# Side-chain replacements in an antibody Fv against a BON domain-containing protein

The target was a BON domain-containing protein from Nocardioidaceae, possibly a single domain of it: MNEQLARDLERDIASDPRTNELGIRLQVRGERLVVSGEVASEERRATVLEVVREHDTGLEIVDHIMLSAEPGPGGPDHEQIDPPQRS

The starting antibody Fv, numbered sequentially along each chain, was: VH: QVQLVQSGAEVKKPGASVKVSCKASGYTPTYLATHWVRQAPGQGLEWMGRIAADIGVAKYAPRLQDRVTMTRDTSTSTVYMELSSLRSEDTAVYYCARGDIGFKEGYWGQGTTVTVSS VL: DVVMTQSPLSLPVTLGQPASISCKSSQSLVDSLGKILLHWFQQRPGQSPRRLIYKASNRDSGVPDRFSGSGSGTDFTLKISRVEAEDVGVYYCMQSEQIPYTFGQGTRLEIK

Folding the sequences together gives this model.
């Protein structure tokens, strides 16, 4: 049940043009809907949370979204998106 | 067109309880909360509460919190609203809704008339 | 509780003319993400309510473009540019910023 709800919601969020290019993951944990993934900016993070909220699950949304490394004007596509390997 | 189908009209005496059911006639997204809204005769709309789709977590309007319980039957995808200690002022049409109270595409039940009279 | 106050409560309109309904909230309806959690519902005679406008200004799918919503903060307006016979009914604003969600008193639109 909880896993199916999360998968159905992830599918519908992935279809939303505002979030369809982001790797957003959802987990239902008790009364909470945990939102995780990486986005490039606070604005994108806020957009993801808004889109999740728009799906009206009735669960408390918990924000575990991470900001990725910024591609700076002086940096080649800065690979800070490679966090330390945790295998 | 998907509709939420509610159980039939009820006549109750003061002090009794009523339990109204709500089930989709077709597919609705599995993650949607179900909201309950009532409308006394000739009056406006009153939000009663909502229940989350999965584990049955509910939040209720504070004025009704002591008397309302919302539950879900996972095997039939049916949501229930039970209102106890009925009073004449609880006479109303009771609606279930998914989506429209939230932020996405909406589905409403046809309404269930509950009459509380001695 | 957030109090939602509509005016007018009764709105007779000549067919083909514009209509405007005001809704005022006792508190700001802007959430932490800057979104306005104010919605408009229509209830035709004998029917369940349906949402017309969400987040102050966004029309729901299938809602005619003669309906528009505007406003911010605590003051909101629903407009119908050219009233048609099918628009008869009661219109409610609703806030979803705080539990309990609350509706305005309703505005009864009728053709005079």
């Amino acid at each position: 049940m909880n896993e199916q709800l999360a998968r159905d919601l992830e599918r519908d969020i992935a279809s939303d043009p505002r979030t369809n290019e982001l790797g957003i993951r959802l987990q239902v944990r008790g009364e909470r809907l945990v939102v995780s993934g990486e986005v490039a900016s606070e604005e994108r993070r806020a957009t993801v949370l808004e889109v999740v909220r728009e799906h009206d699950t009735g669960l408390e949304i918990v924000d575990h979204i991470m900001l990725s490394a910024e591609p700076g004007p002086g940096g080649p596509d800065h690979e800070q998106i490679d966090p330390p390997q945790r295998s | 067109q998907v509709q939420l189908v509610q159980s039939g009209a009820e006549v109750k005496k003061p002090g009794a309880s009523v339990k109204v059911s709500c089930k989709a006639s077709g597919y609705t997204p599995t993650y949607l909360a179900t909201h309950w809204v009532r409308q006394a005769p000739g009056q406006g709309l009153e939000w009663m509460g909502r229940i989350a789709a999965d584990i049955g977590v509910a939040k209720y309007a504070p004025r009704l919190q002591d008397r309302v319980t919302m539950t879900r039957d996972t095997s039939t995808s049916t949501v229930y609203m039970e209102l106890s200690s009925l009073r004449s002022e609880d006479t109303a049409v009771y609606y279930c809704a998914r989506g429209d109270i939230g932020f996405k595409e909406g589905y409403w039940g046809q309404g269930t008339t509950v009459t509380v009279s001695s | 509780d957030v109090v939602m106050t509509q005016s007018p409560l009764s709105l007779p309109v000549t067919l083909g003319q514009p209509a405007s309904i005001s809704c005022k909230s006792s508190q700001s309806l802007v959430d932490s993400l800057g979104k306005i959690l104010l919605h408009w519902f229509q209830q035709r005679p004998g029917q369940s309510p349906r949402r017309l406008i969400y987040k102050a200004s966004n029309r729901d799918s299938g809602v005619p473009d003669r309906f528009s919503g505007s406003g911010s903060g605590t003051d909101f307006t629903l407009k119908i540019s050219r009233v048609e016979a099918e628009d008869v009914g009661v219109y409610y604003c609703m806030q979803s910023e705080q539990i309990p969600y609350t509706f305005g008193q309703g505005t009864r639109l009728e053709i005079k």

Every structure and binding outcome here came from prediction, and none was measured.

## Step 1: heavy G102Q

We began with heavy G102Q, in CDR-H3, and predicted binding was essentially unchanged. Gly102 had only grazed the target's Asp56, and the glutamine did no more than graze Arg53 and Glu54. The position apparently had room for a longer side chain but offered this one no firm partner. The starting design remained our reference, the design to beat.

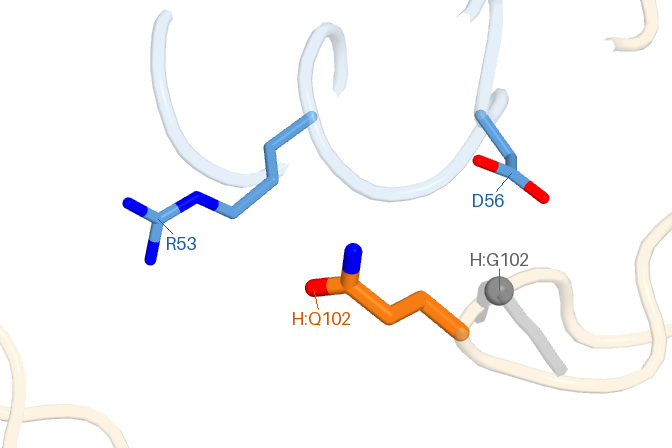
Heavy G102Q is shown with the old residue in gray, the new one in orange, and target Arg53 and Asp56 in blue. Each close-up shows one of several predicted models, with close polar atoms joined by dashes; a bond that most other predictions lack is treated as absent in the text.

## Step 2: heavy D54N

Next came heavy D54N, in CDR-H2, which was predicted to improve binding. The aspartate had rested against target Met1, Asn2 and Leu5, with a hydrogen bond to the backbone of Asn2. The asparagine stayed against Leu5 and bonded to the Asn2 side chain instead. An amide can donate hydrogen bonds as well as accept them, and shedding a negative charge may also have suited this acidic target. This variant became the reference.

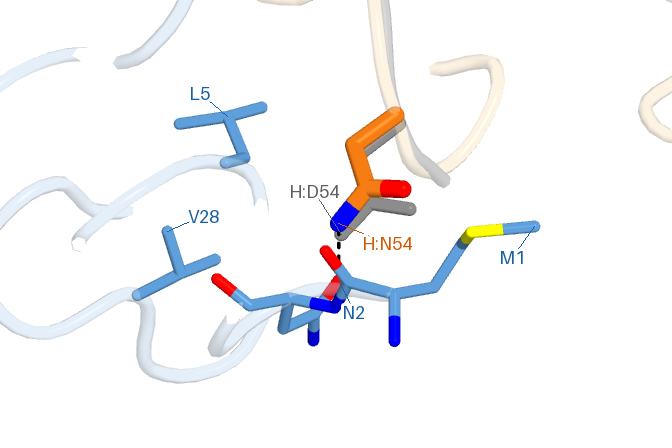
Heavy D54N is shown with target Met1, Asn2, Leu5 and Val28.

## Step 3: heavy A52I + light S32H

With heavy A52I + light S32H, predicted binding was greatly reduced. In CDR-H2, Ala52 had sat against the target loop at Gly58 and Leu59, and isoleucine reached Thr57 as well. In CDR-L1, histidine brushed target Arg53 as lightly as serine had. Heavy Tyr27 even gained a hydrogen bond to target Asp8. Crowding at heavy position 52 was a plausible cause, but the replacements came together, so neither could take the blame alone.

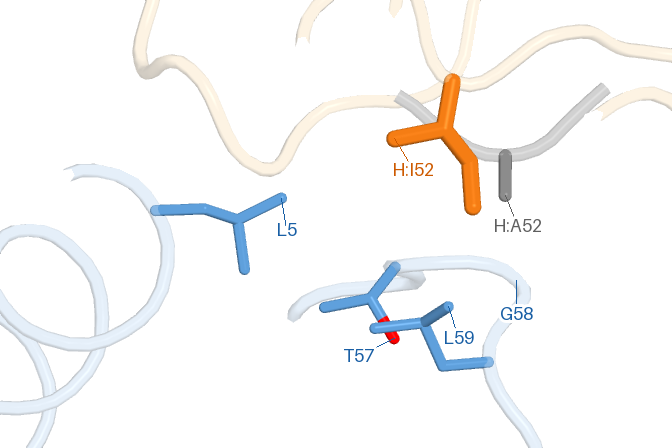
Heavy A52I appears beside target Leu5, Thr57, Gly58 and Leu59.

## Step 4: heavy A52R

Heavy A52R, made on its own, was predicted to impair binding severely. Where alanine had fitted against target Gly58 and Leu59, the arginine variant could not be placed reliably on the target at all. The likely reading was that a long, charged side chain did not fit so close to that loop.

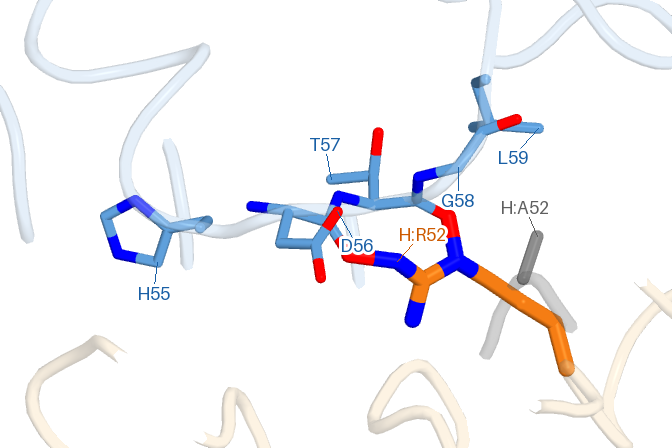
Heavy A52R is drawn with target His55, Asp56, Thr57, Gly58 and Leu59.

## Step 5: heavy A53Q

One residue along CDR-H2, heavy A53Q reduced predicted binding. Alanine had lightly touched target Leu5 and Thr57, whereas glutamine found no lasting contact. Heavy Arg50 gained a hydrogen bond to the backbone of target Gly58, but heavy Ala52 lost its contact with Leu59. Perhaps the larger residue disturbed how the binder's loop sat on the target's.

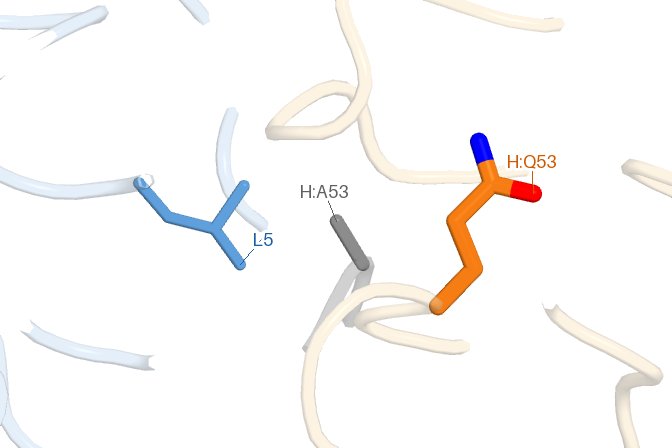
Heavy A53Q is shown near target Leu5.

## Step 6: heavy Y31F + light K55F

The pair heavy Y31F + light K55F sharply reduced predicted binding. Tyr31, in CDR-H1, had nestled among target Leu5, Asp8, Leu9, Asp12, His55 and Thr57. Phenylalanine kept that packing but, lacking the hydroxyl, lost the hydrogen bond to Asp12.

In CDR-L2, Lys55 had formed salt bridges with target Glu50 and Glu54, while phenylalanine merely leaned on Glu54. Removing a positive charge near target Arg18 did not compensate, nor did a new bridge from light Lys35 to Glu54. Either replacement could have driven the decline.

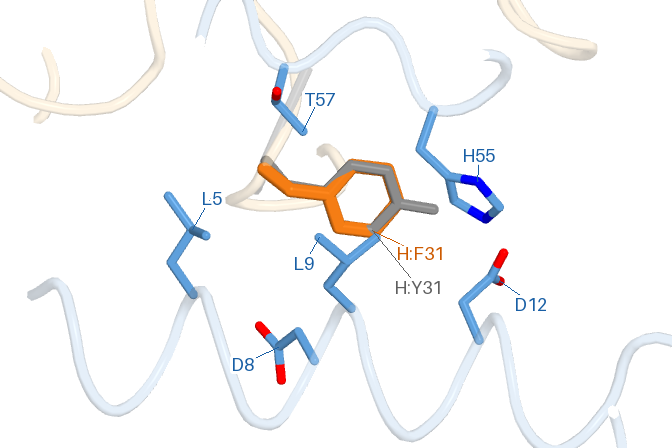
Heavy Y31F appears among target Leu5, Asp8, Leu9, Asp12, His55 and Thr57.

## Step 7: heavy A53I

Back in CDR-H2, heavy A53I was predicted to impair binding. Like glutamine, isoleucine gave up alanine's faint touch on target Leu5 and Thr57 and made no steady contact of its own. A polar and a nonpolar residue had now fared alike, which pointed to size as the difficulty.

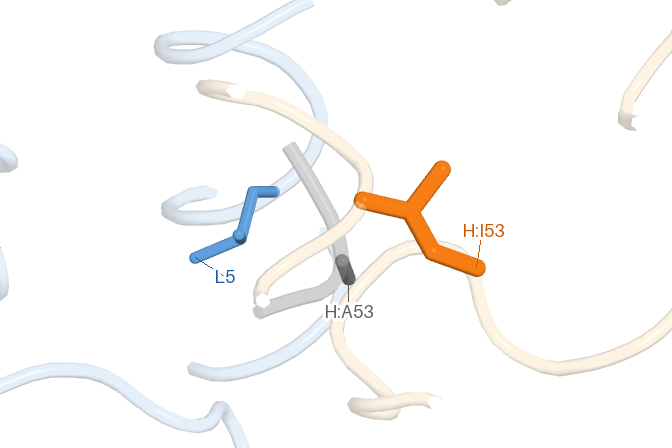
Heavy A53I is drawn with target Leu5.

## Step 8: heavy N54D + I55V

Predicted binding was reduced by heavy N54D + I55V. The restored aspartate lay against target Asn2 and Leu5 without asparagine's hydrogen bond. Next door, Ile55 had rested on target Gly30, while the shorter valine only skimmed that area. The result agreed with step 2 in favoring the amide, although valine's share was unknown. The reference kept Asn54.

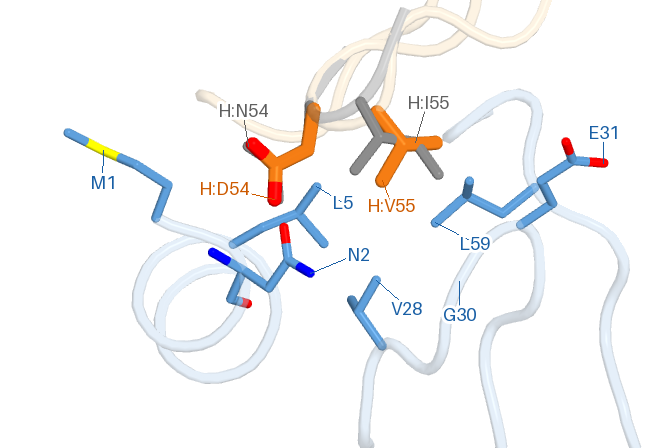
Heavy N54D + I55V is shown with target Met1, Asn2, Leu5, Val28, Gly30, Glu31 and Leu59.

## Step 9: light K35R

Light K35R, in CDR-L1, was predicted to impair binding despite preserving the charge. Lysine had made a salt bridge with target Glu50. Arginine still touched Glu50 but lost the bridge and brought its charge close to target Arg53, which in turn lost its salt bridge with light Asp31. On a helix carrying both charges, exact placement seemed to matter.

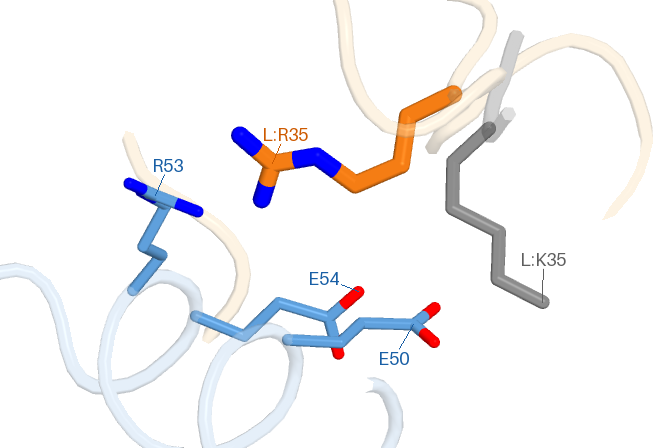
Light K35R appears beside target Glu50, Arg53 and Glu54.

## Step 10: heavy Y31S

With heavy Y31S, predicted binding fell steeply. Of the broad target patch that tyrosine had covered, serine reached only Leu5, and the hydrogen bond to Asp12 was gone. A hydroxyl was apparently of little use without the ring to fill the space and carry it out to its partner.

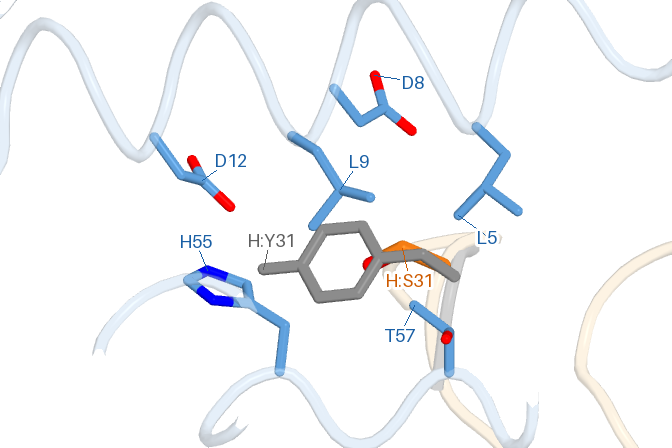
Heavy Y31S is drawn among target Leu5, Asp8, Leu9, Asp12, His55 and Thr57.

## Step 11: heavy A52E

The replacement heavy A52E greatly reduced predicted binding. As with arginine, no trustworthy arrangement of the complex emerged, leaving nothing to compare with alanine's fit on target Gly58 and Leu59. Both charges had now fared badly here, as had the pair containing isoleucine, so lack of room was the simplest inference.

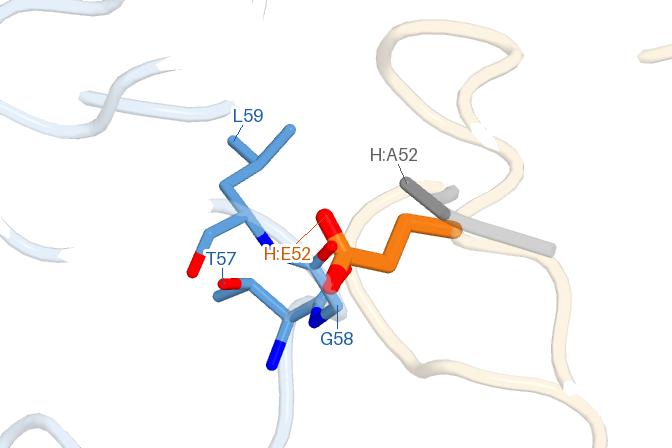
Heavy A52E, laid onto the reference's pose, is shown with target Thr57, Gly58 and Leu59.

## Step 12: heavy Y31T

Heavy Y31T reduced predicted binding, though less drastically than serine had. Threonine held on to target Leu5, Asp8 and Leu9, but lost tyrosine's contacts with Asp12, His55 and Thr57. Its extra methyl group probably saved some of the packing that serine had given up.

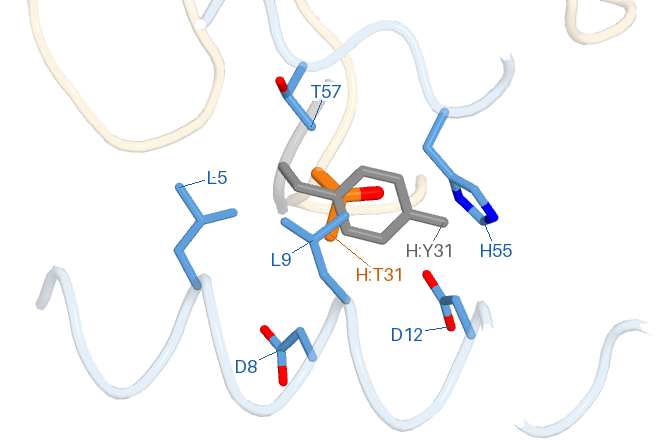
Heavy Y31T appears with target Leu5, Asp8, Leu9, Asp12, His55 and Thr57.

## Step 13: heavy Y31L + F103H

Together, heavy Y31L + F103H were predicted to impair binding greatly. Leucine retained only target Leu5 from tyrosine's patch. In CDR-H3, Phe103 had lain against target Glu54, and histidine touched both Arg53 and Glu54. The losses at heavy position 31 resembled those with serine and were the likelier cause, but histidine's effect was not isolated.

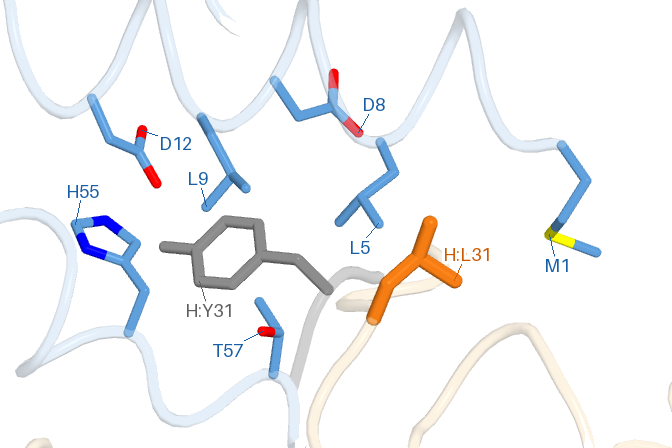
Heavy Y31L is shown among target Met1, Leu5, Asp8, Leu9, Asp12, His55 and Thr57.

## Step 14: light S32D

With light S32D, in CDR-L1, predicted binding was improved. Serine had scarcely reached target Arg53, whereas aspartate formed a salt bridge with it. Light Asp31 already paired with that arginine, whose broad guanidinium group can engage neighboring carboxylates, so the added attraction plausibly explained the gain. The new reference carried heavy D54N + light S32D.

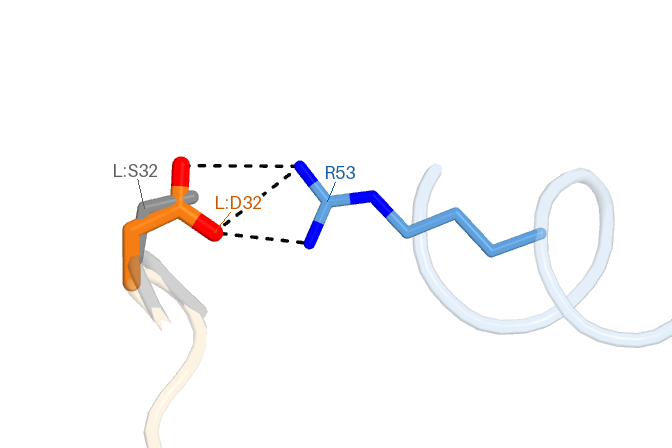
Light S32D is drawn beside target Arg53.

## Step 15: heavy A33V + A53S

Heavy A33V + A53S brought a large reduction in predicted binding. In CDR-H1, valine kept alanine's packing and backbone hydrogen bond with target Asp56 and added contact with Thr57. Ser53 lost alanine's light touch on the target. Meanwhile, heavy Arg50 came away from target Gly58, and heavy Ala52 from both Gly58 and Leu59. Even modest added bulk may have unseated this loop, though either replacement could have been responsible.

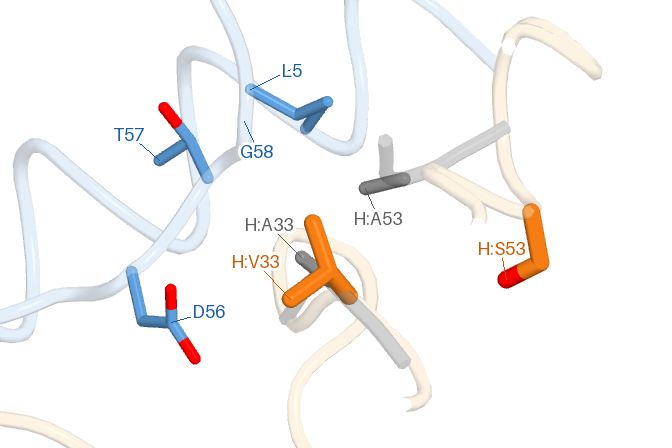
Heavy A33V + A53S appears with target Leu5, Asp56, Thr57 and Gly58.

## Step 16: heavy T30Y

In CDR-H1, heavy T30Y was predicted to impair binding. Threonine had hydrogen-bonded to target Asp8. Tyrosine did so too, while pressing against Leu5 and Asp8 and bonding to the backbone of Gln4 and Leu5. However, heavy Tyr31 lost its packing against target Asp8 and Thr57, and heavy Ala52 lost Leu59. The new contacts seemed to come at the expense of more useful ones.

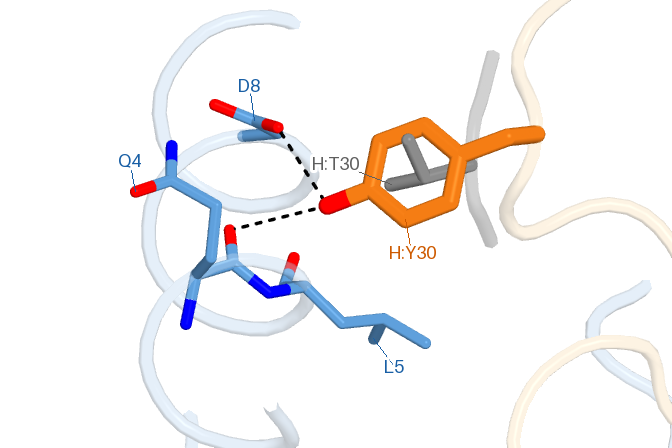
Heavy T30Y is shown beside target Gln4, Leu5 and Asp8.

## Step 17: heavy I55G + G56S

In CDR-H2, heavy I55G + G56S improved predicted binding. In the reference, Ile55 only brushed target Asn2 and Gly30, so little was lost when glycine made no contact. Gly56 had lacked a steady partner, while serine hydrogen-bonded to the backbone of target Gly30 and rested against Glu31. Heavy Asn54 and the heavy framework residue Arg72 also gained contact with target Met1. Glycine's flexibility may have helped position the serine, but neither was tested alone. Both were carried forward.

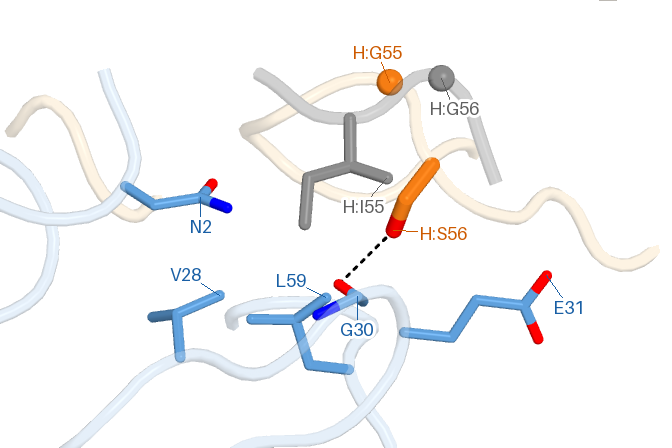
Heavy I55G + G56S is drawn with target Asn2, Val28, Gly30, Glu31 and Leu59.

## Heavy D54N + I55G + G56S + light S32D

The best design overall combined these replacements, and its predicted binding was greatly improved over the start, with a confidently modelled interface. Its sequence was: VH: QVQLVQSGAEVKKPGASVKVSCKASGYTPTYLATHWVRQAPGQGLEWMGRIAANGSVAKYAPRLQDRVTMTRDTSTSTVYMELSSLRSEDTAVYYCARGDIGFKEGYWGQGTTVTVSS VL: DVVMTQSPLSLPVTLGQPASISCKSSQSLVDDLGKILLHWFQQRPGQSPRRLIYKASNRDSGVPDRFSGSGSGTDFTLKISRVEAEDVGVYYCMQSEQIPYTFGQGTRLEIK

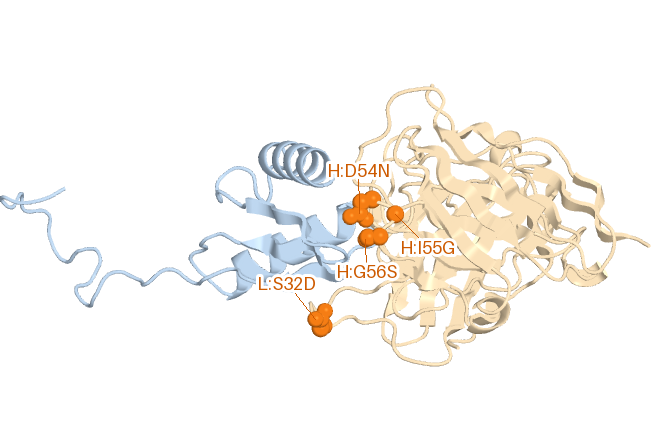
The whole final complex is shown with the target in pale blue, the binder in pale orange, and side chains that differ from the start as orange spheres.

So what did this target want from a binder? The predictions favored tyrosine at heavy position 31, covering the patch around target Leu5 and Leu9 and bonding to Asp12, with a compact Thr30 beside it. Against the target loop from Asp56 to Leu59, they favored alanine at heavy positions 52 and 53, and possibly 33. In the final model, heavy Ala33 and Ala53 bonded backbone to backbone with that loop, a close approach that would leave little spare room. Near target Asn2 and Gly30, they preferred a neutral heavy Asn54 and the Gly55 and Ser56 pair.

On the light chain, the predictions favored matching the charges along the target helix: Asp31 and Asp32 for Arg53, Lys35 for Glu50, and probably Lys55 for Glu50 and Glu54. Light Leu33, never varied, supplied nonpolar packing there.

What they argued against was shrinking heavy Tyr31, adding bulk at heavy positions 30, 52 or 53, and putting arginine at light position 35, close to the target's own Arg53.